# Reading a minibinder's interface with bacteriohemerythrin

The surface this 65-residue minibinder covers on bacteriohemerythrin, from Eubacteriales, is mostly helical, with hydrophobic side chains lying among charged ones. Nothing here was measured: all structures and outcomes come from computer prediction.

Target sequence: MLWDKTLETGIESIDAQHKELFRRIDLLTDQKNEKRTYEMLEFLEEYVRIHFNDEQALHQKSKYPKAAAHKSYHDAYVDIIKKLKERLKSDGDTLLVKMEVNKTVFGWLKDHILVHDKEFSRYYRSQK

Starting binder: MSLEEVIKLLEELLQDVKEGKKTNAMMIVEMMARMDIDLIESARKDGFRSEEVDRILREVKEALN

This is the structural model for those sequences.
């Protein structure tokens, strides 16, 4: 998947993490192996943890008024990822589980990158 | 595996593709759709068959064009 400038927030550290996310998703998409679902969930869980910590630090430094709402979205996605990992263990790597993982990954990309992080970027730029 | 849940997810994907068209979300929606298409086609190799799934998948492919 190619990176598109319309995805950029204008905050270099956030954009770098988003680029790495797309790069990793492209690599996992090209892997035609039986562990692809598990590897995607493991990657997403690790990425979300690191990325949210970095963003929350920026939210605190800039006194972002919607930091608590943004954290709430972060927490909801962490919970969904945990539930998908449990479902993978109990149900196995079924077509339905694979499709649910895809919906979670790309739903998060849409909401997080295109809506929430751009909203923060507009606030951040207005303070400078 | 629940066929009804697979159909529901595909219907949601089709709606996402239609809503994402002509927006900055289209790149992300296209990635999701291509992955779901690959999953369904792989399941067909393993014997998965559904005319309703096939119809919706064709609509998704047409909407991506």
């Amino acid at each position: 998947m190619l990176w598109d400038k319309t995805l950029e927030t204008g905050i270099e550290s956030i954009d770098a993490q988003h680029k790495e996310l797309f790069r990793r998703i492209d690599l996992l998409t090209d892997q035609k192996n039986e562990k692809r679902t598990y590897e995607m969930l493991e990657f997403l869980e690790e990425y979300v943890r690191i990325h949210f910590n970095d963003e929350q630090a920026l939210h605190q430094k800039s006194k972002y008024p919607k930091a608590a709402a943004h954290k709430s979205y972060h927490d909801a996605y962490v919970d969904i990822i945990k539930k998908l990992k449990e479902r993978l263990k109990s149900d196995g790597d079924t077509l339905l589980v694979k499709m649910e993982v895809n919906k979670t990954v790309f739903g998060w990309l849409k909401d997080h990158i295109l809506v929430h992080d751009k909203e923060f970027s507009r606030y951040y730029r207005s303070q400078k | 595996m629940s066929l009804e849940e697979v159909i529901k997810l595909l219907e949601e994907l089709l709606q996402d593709v239609k809503e994402g068209k002509k927006t900055n979300a289209m790149m992300i929606v296209e990635m999701m759709a291509r992955m779901d298409i690959d999953l369904i086609e792989s399941a067909r190799k393993d014997g998965f068959r559904s005319e309703e799934v096939d119809r919706i998948l064709r609509e998704v492919k047409e909407a991506l064009n």

Each mutation is made in the binder, on the best design so far, and judged against that design.

## The loop before helix 2

Problem: Binder Asn24 only grazes the target's Thr6, Leu7, Leu114 and Lys118. How does glycine in place of Asn24 change predicted affinity?

Solution: It probably raises it, and this mutant becomes the best design so far. Gly24 just brushes Thr6. The binder's Met26 backbone gains a hydrogen bond to target Asp4, while binder Ile28 trades target Leu109 and Leu114 for Leu7. Glycine's backbone freedom may let helix 2 settle differently.

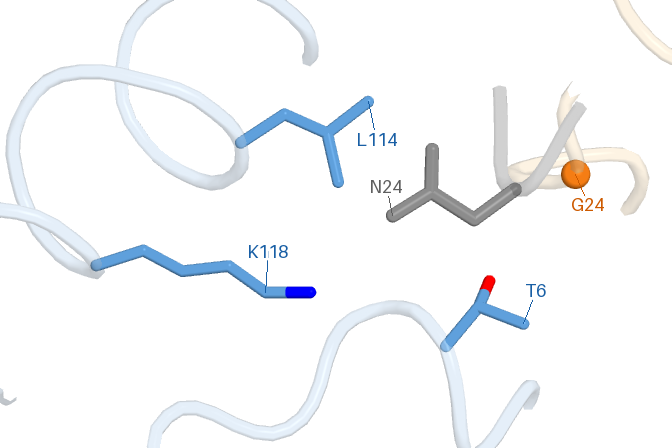
Glycine in place of Asn24, with the old side chain gray, the new residue orange and target Thr6, Leu114 and Lys118 blue. In every panel, a dashed line is a polar contact in that particular model; the text goes by what most predictions agree on, which may be fewer bonds.

## Along helix 2

Problem: Binder Met31 lies against the target's Phe22, Ile25, Asp26 and Phe106. With isoleucine in place of Met31, should binding be less or more avid?

Solution: Far less avid, the prediction says, and no reliable pose emerges. Isoleucine branches near the backbone and may not fit where flexible methionine does.

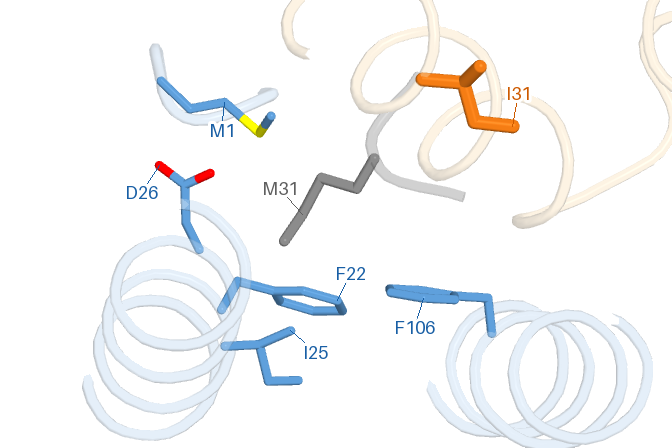
Isoleucine in place of Met31, overlaid on the earlier pose near target Phe22, Ile25, Asp26 and Phe106.

Problem: Binder Met35 contacts the target's Thr29, Met40, Asn102 and Phe106. What is the expected outcome of asparagine in place of Met35?

Solution: Binding is likely much impaired. The binder docks differently, and Asn35 finds no lasting partner. A short polar group presumably cannot replace methionine's hydrophobic packing.

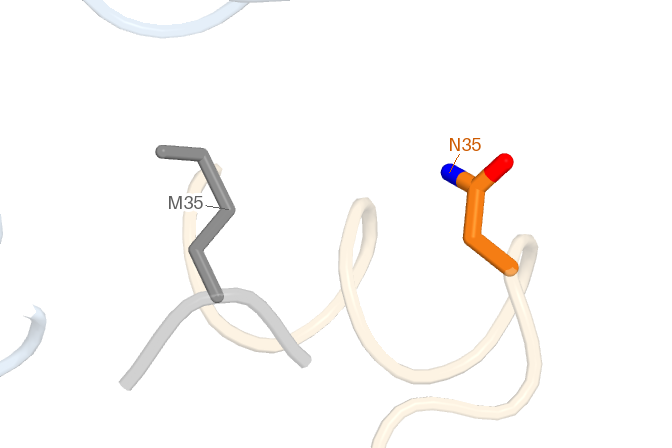
Asparagine in place of Met35, with the old binder overlaid on the new pose and no target residue near enough to draw.

Problem: Binder Arg34 only skims target Asp26. How does phenylalanine in place of Arg34 change predicted affinity?

Solution: It probably lowers it sharply, leaving the pose uncertain. So light a contact explains little, though losing a positive charge near an aspartate may matter.

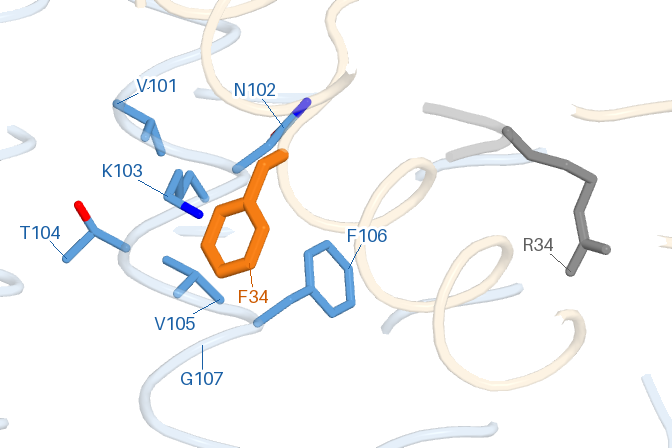
Phenylalanine in place of Arg34, overlaid on the earlier pose with target residues Val101 through Gly107.

Problem: Binder Asp36 rests on target Met99 and hydrogen-bonds to Asn102. Should lysine in place of Asp36 bind less or more avidly?

Solution: Far less avidly, in the model, with no dependable pose. Lysine is longer and cannot accept a hydrogen bond, so it probably forfeits the link to Asn102.

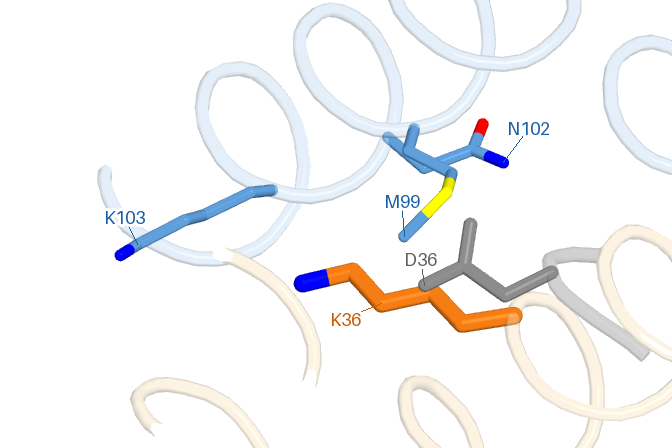
Lysine in place of Asp36, beside target Met99, Asn102 and Lys103.

Problem: Binder Leu39 touches the target's Lys98 and Met99. Give the expected outcome of tyrosine in place of Leu39.

Solution: Binding is likely improved, and Tyr39 joins Gly24 in the best design so far. The tyrosine lies against target Arg36 and Lys98, whose long, positively charged side chains plausibly suit an aromatic ring. Binder Leu9 and Met32 also gain contact with target Lys103, and the Met32 backbone hydrogen-bonds to Asn102.

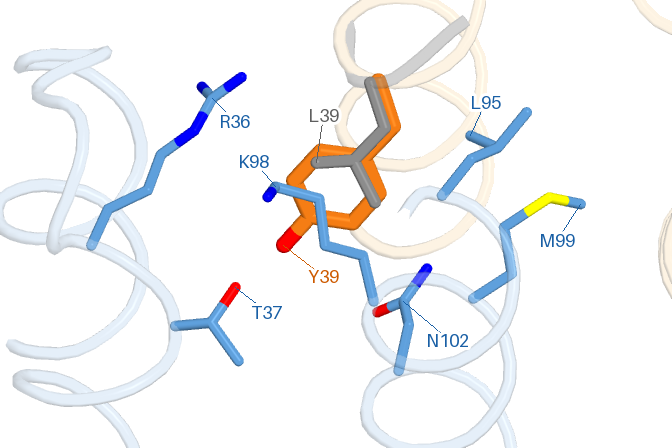
Tyrosine in place of Leu39, among target residues including Arg36, Lys98 and Met99.

Problem: Binder Asp36 still meets the target's Met99 and Asn102. What does methionine in place of Asp36 do to predicted affinity?

Solution: It probably lowers it greatly, and no trustworthy pose results. Since a neutral replacement fares as badly as a positive one, the likely need is aspartate's short, hydrogen-bonding group.

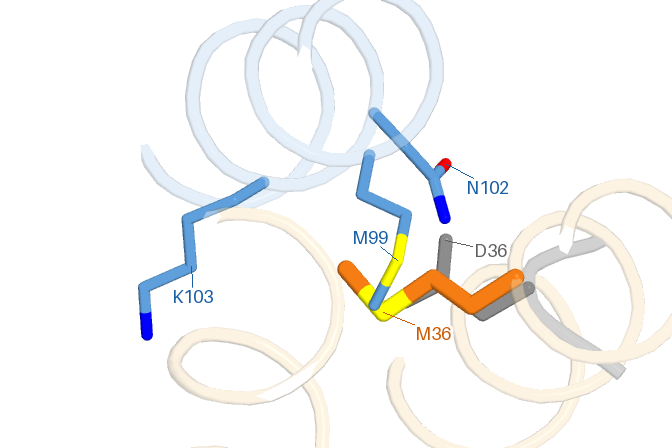
Methionine in place of Asp36, overlaid on the earlier pose near target Met99, Asn102 and Lys103.

Problem: Binder Ile28 nestles among the target's Leu7, Phe22, Phe106 and Lys110. Should alanine in place of Ile28 make binding less or more avid?

Solution: Much less avid, by prediction. Ala28 reaches only Phe22, and the backbone hydrogen bonds from binder Met26 and Met27 to target Asp4 disappear. Isoleucine's bulk seems to anchor this end of the helix.

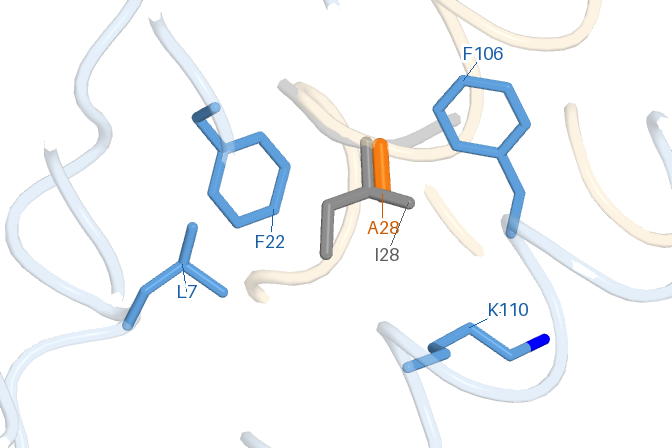
Alanine in place of Ile28, with target Leu7, Phe22, Phe106 and Lys110.

Problem: Binder Val29 hardly reaches target Lys110. Report the expected outcome of isoleucine in place of Val29.

Solution: Binding is likely comparable, so valine stays. Ile29 does press against Lys110, but extra contact with a flexible surface lysine may be worth little.

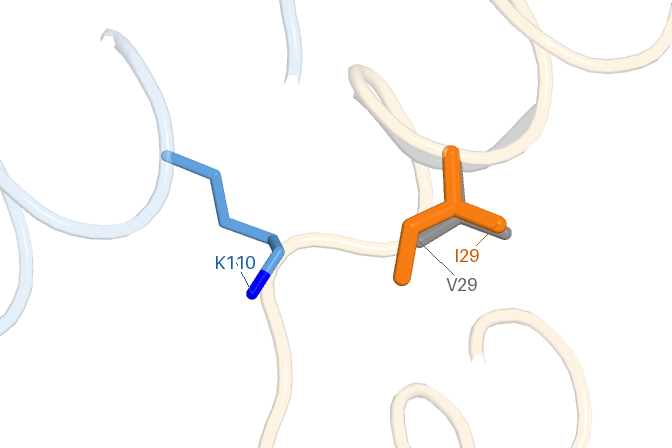
Isoleucine in place of Val29, next to target Lys110.

## Helix 1 and the neighboring face of helix 2

Problem: Binder Glu12 leans on target Lys103. How does aspartate in place of Glu12 change predicted affinity?

Solution: It probably leaves it about unchanged, and the mutation is not kept. Asp12 forms a salt bridge with Lys103 while binder Asp16 loses its own, so one ion pair seems merely to replace another.

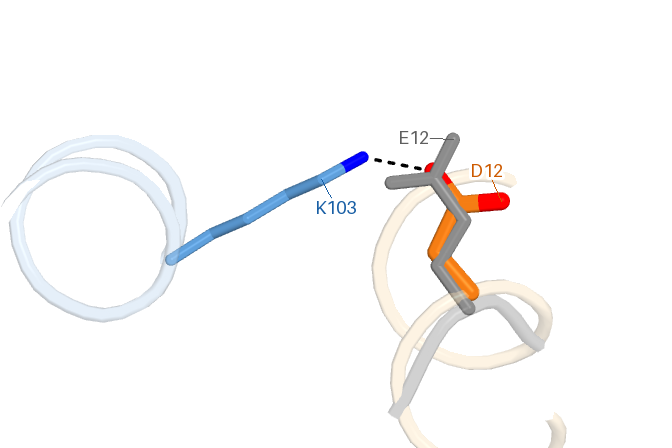
Aspartate in place of Glu12, next to target Lys103.

Problem: Binder Leu10 sits against target Met99. Should isoleucine in place of Leu10 bind less or more avidly?

Solution: Far less avidly, according to the model, which cannot place the binder with confidence. The single contact does not explain this, though a change of shape could disturb the packing of helix 1.

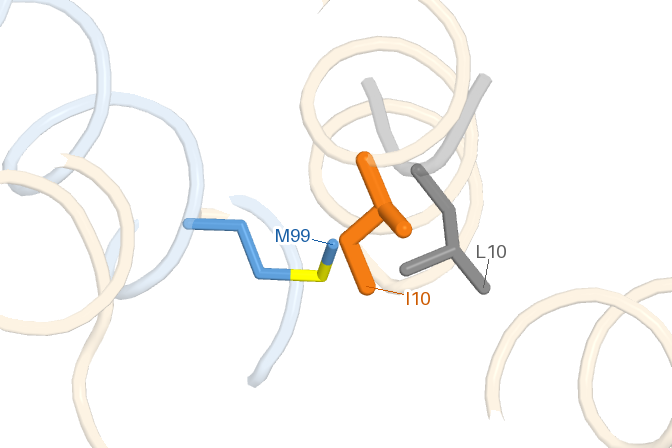
Isoleucine in place of Leu10, overlaid on the earlier pose near target Met99.

Problem: Binder Asp16 forms a salt bridge with target Lys103. State the expected outcome of proline in place of Asp16.

Solution: Binding is likely severely impaired. Pro16 makes no stable contact, and binder Leu10, Ala25 and Met27 also lose interactions. Such scattered losses suggest that proline, lacking a backbone NH, distorts the helix.

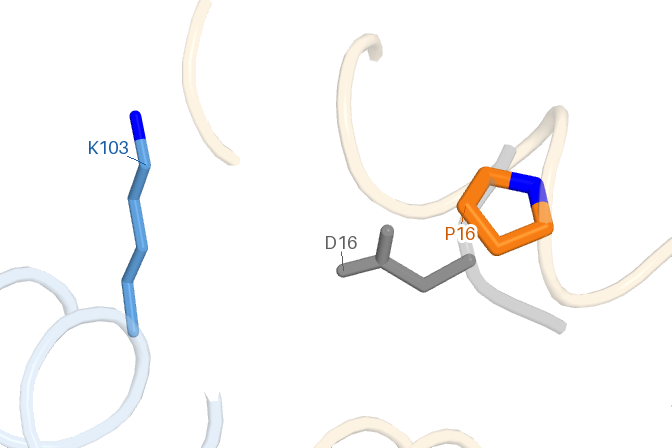
Proline in place of Asp16, with target Lys103.

Problem: Binder Met27 covers the target's Trp3, Asp4 and Phe22, and its backbone hydrogen-bonds to Asp4. How does alanine in place of Met27 affect predicted affinity?

Solution: It probably lowers it steeply, with no convincing pose. Alanine could still make the backbone bond, so the missing side-chain packing is the likelier cause.

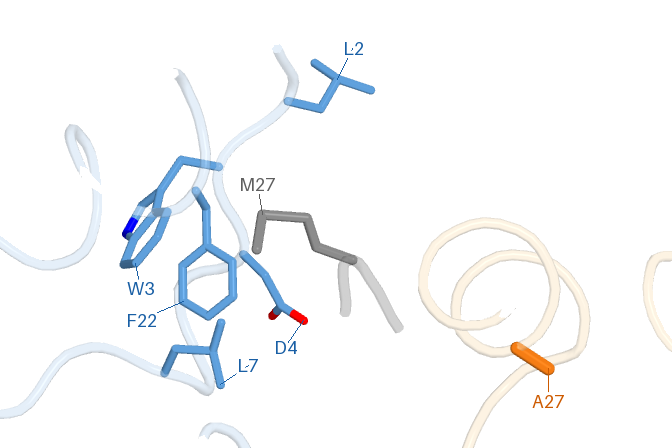
Alanine in place of Met27, overlaid on the earlier pose near target Trp3, Asp4 and Phe22.

Problem: Binder Asp16 pairs with target Lys103. Should glutamate in place of Asp16 bind less or more avidly?

Solution: About equally avidly, in the prediction, so aspartate stays. Glu16 pairs with target Lys110 instead. Either lysine apparently serves, and glutamate suits a helix.

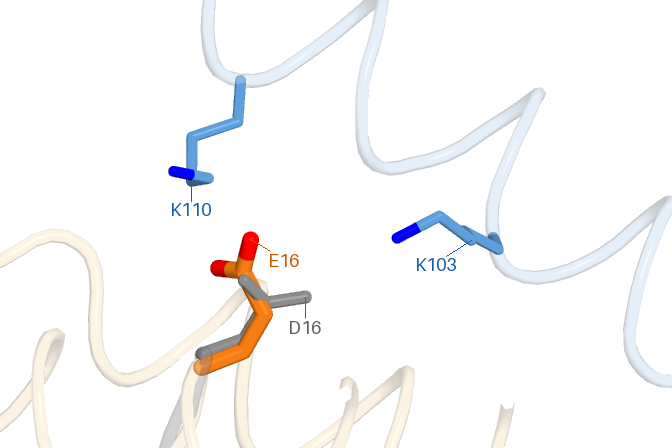
Glutamate in place of Asp16, with target Lys103 and Lys110.

Problem: With Tyr39 now present, binder Met31 still contacts the target's Phe22, Ile25, Asp26 and Phe106. What outcome is expected from isoleucine in place of Met31?

Solution: Binding is again likely much impaired, without a reliable pose. The repeat supports the idea that this site needs methionine's reach and flexibility.

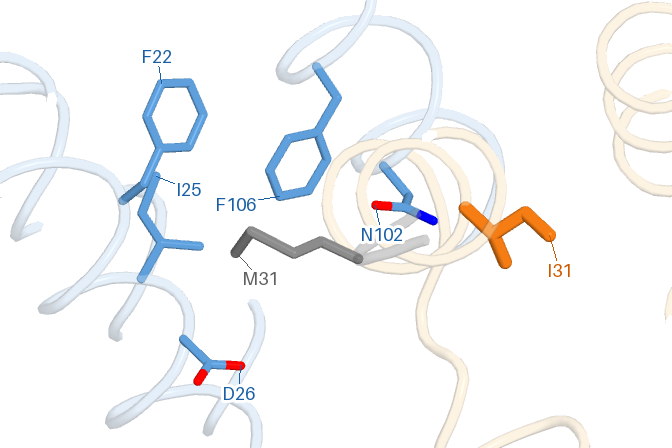
Isoleucine in place of Met31, overlaid on the earlier pose near target Phe22, Ile25, Asp26, Asn102 and Phe106.

Problem: Binder Glu12 rests against target Lys103. How does valine in place of Glu12 change predicted affinity?

Solution: It probably makes little difference, and glutamate is retained. Val12 still touches Lys103, while binder Asp16 loses its salt bridge. Neither that bridge nor a charge at position 12 appears essential.

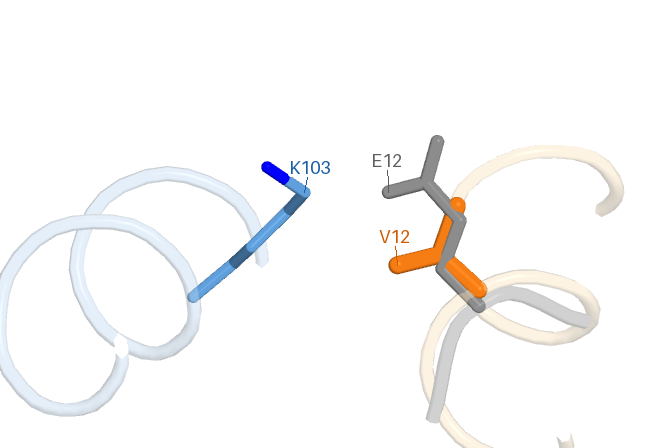
Valine in place of Glu12, next to target Lys103.

## Around the rim

Problem: Binder Arg34 now forms a salt bridge with target Asp26. Should valine in place of Arg34 bind less or more avidly?

Solution: Far less avidly, the model predicts, and the pose is unresolved. Valine and phenylalanine both remove the positive charge, which points to the pairing with Asp26 as important.

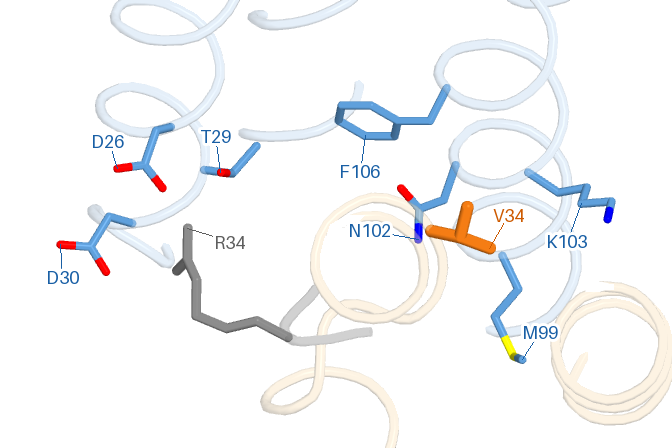
Valine in place of Arg34, overlaid on the earlier pose with target residues including Asp26, Thr29 and Asp30.

Problem: Binder Gly24 just brushes target Thr6. Report the expected outcome of serine in place of Gly24.

Solution: Binding is likely greatly impaired, with no secure pose. The contacts do not account for this, but glycine outdoes both serine and asparagine, suggesting a loop shape that disfavors a side chain.

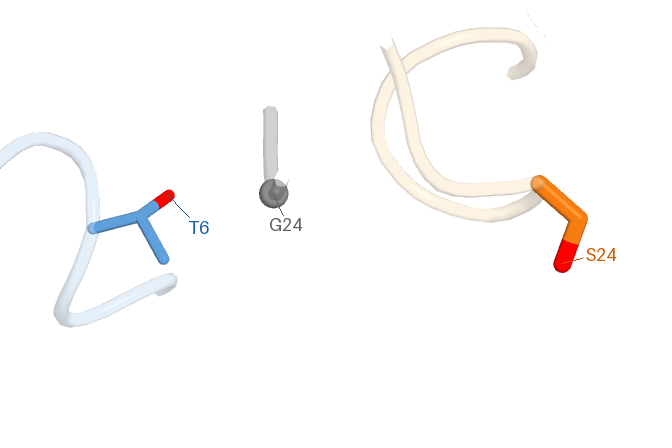
Serine in place of Gly24, overlaid on the earlier pose near target Thr6.

Problem: Binder Leu10 lies on target Met99. How does proline in place of Leu10 change predicted affinity?

Solution: It probably lowers it heavily. Pro10 still touches Met99, but binder Val6 loses that contact and Leu9 parts from target Lys103. Like isoleucine, proline is less suited to a helix than leucine and may unsettle helix 1.

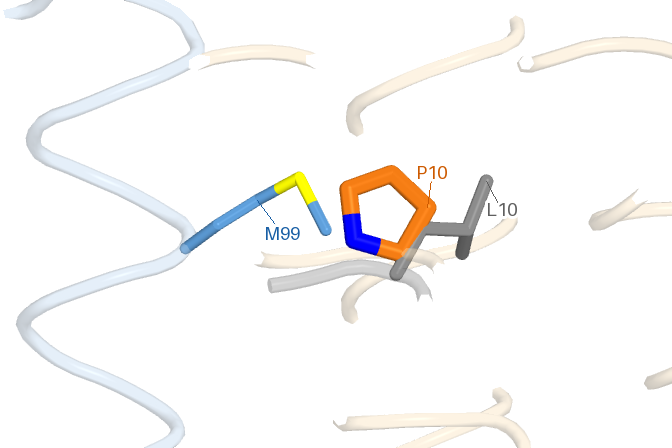
Proline in place of Leu10, next to target Met99.

## The whole interface

The best design overall carries glycine in place of Asn24 and tyrosine in place of Leu39. It is predicted to bind far better than the starting binder, with a confidently modelled interface.

Final binder: MSLEEVIKLLEELLQDVKEGKKTGAMMIVEMMARMDIDYIESARKDGFRSEEVDRILREVKEALN

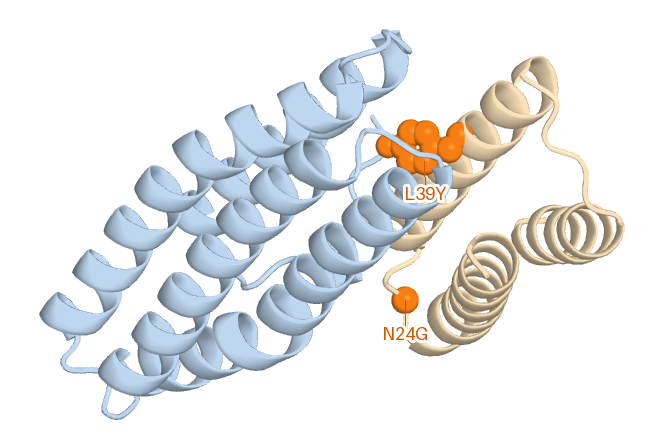
The final complex, with the target pale blue, the binder pale orange and the mutations at positions 24 and 39 as orange spheres.

The predictions favor a hydrophobic strip on helix 2, with binder Met27, Ile28, Met31 and Met35 covering the area around target Phe22 and Phe106. Alongside it, they favor binder Arg34 facing target Asp26, binder Asp36 bonding to target Asn102, and binder Tyr39 against target Arg36 and Lys98. Leucine is preferred at binder position 10, over target Met99, and glycine at 24.

Binder positions 12, 16 and 29, near target Lys103 and Lys110, tolerate modest changes without predicted gain. The predictions argue against shortening the hydrophobic anchors, placing isoleucine at 10 or 31, removing the charges at 34 and 36, adding a side chain at 24, or putting proline in helix 1.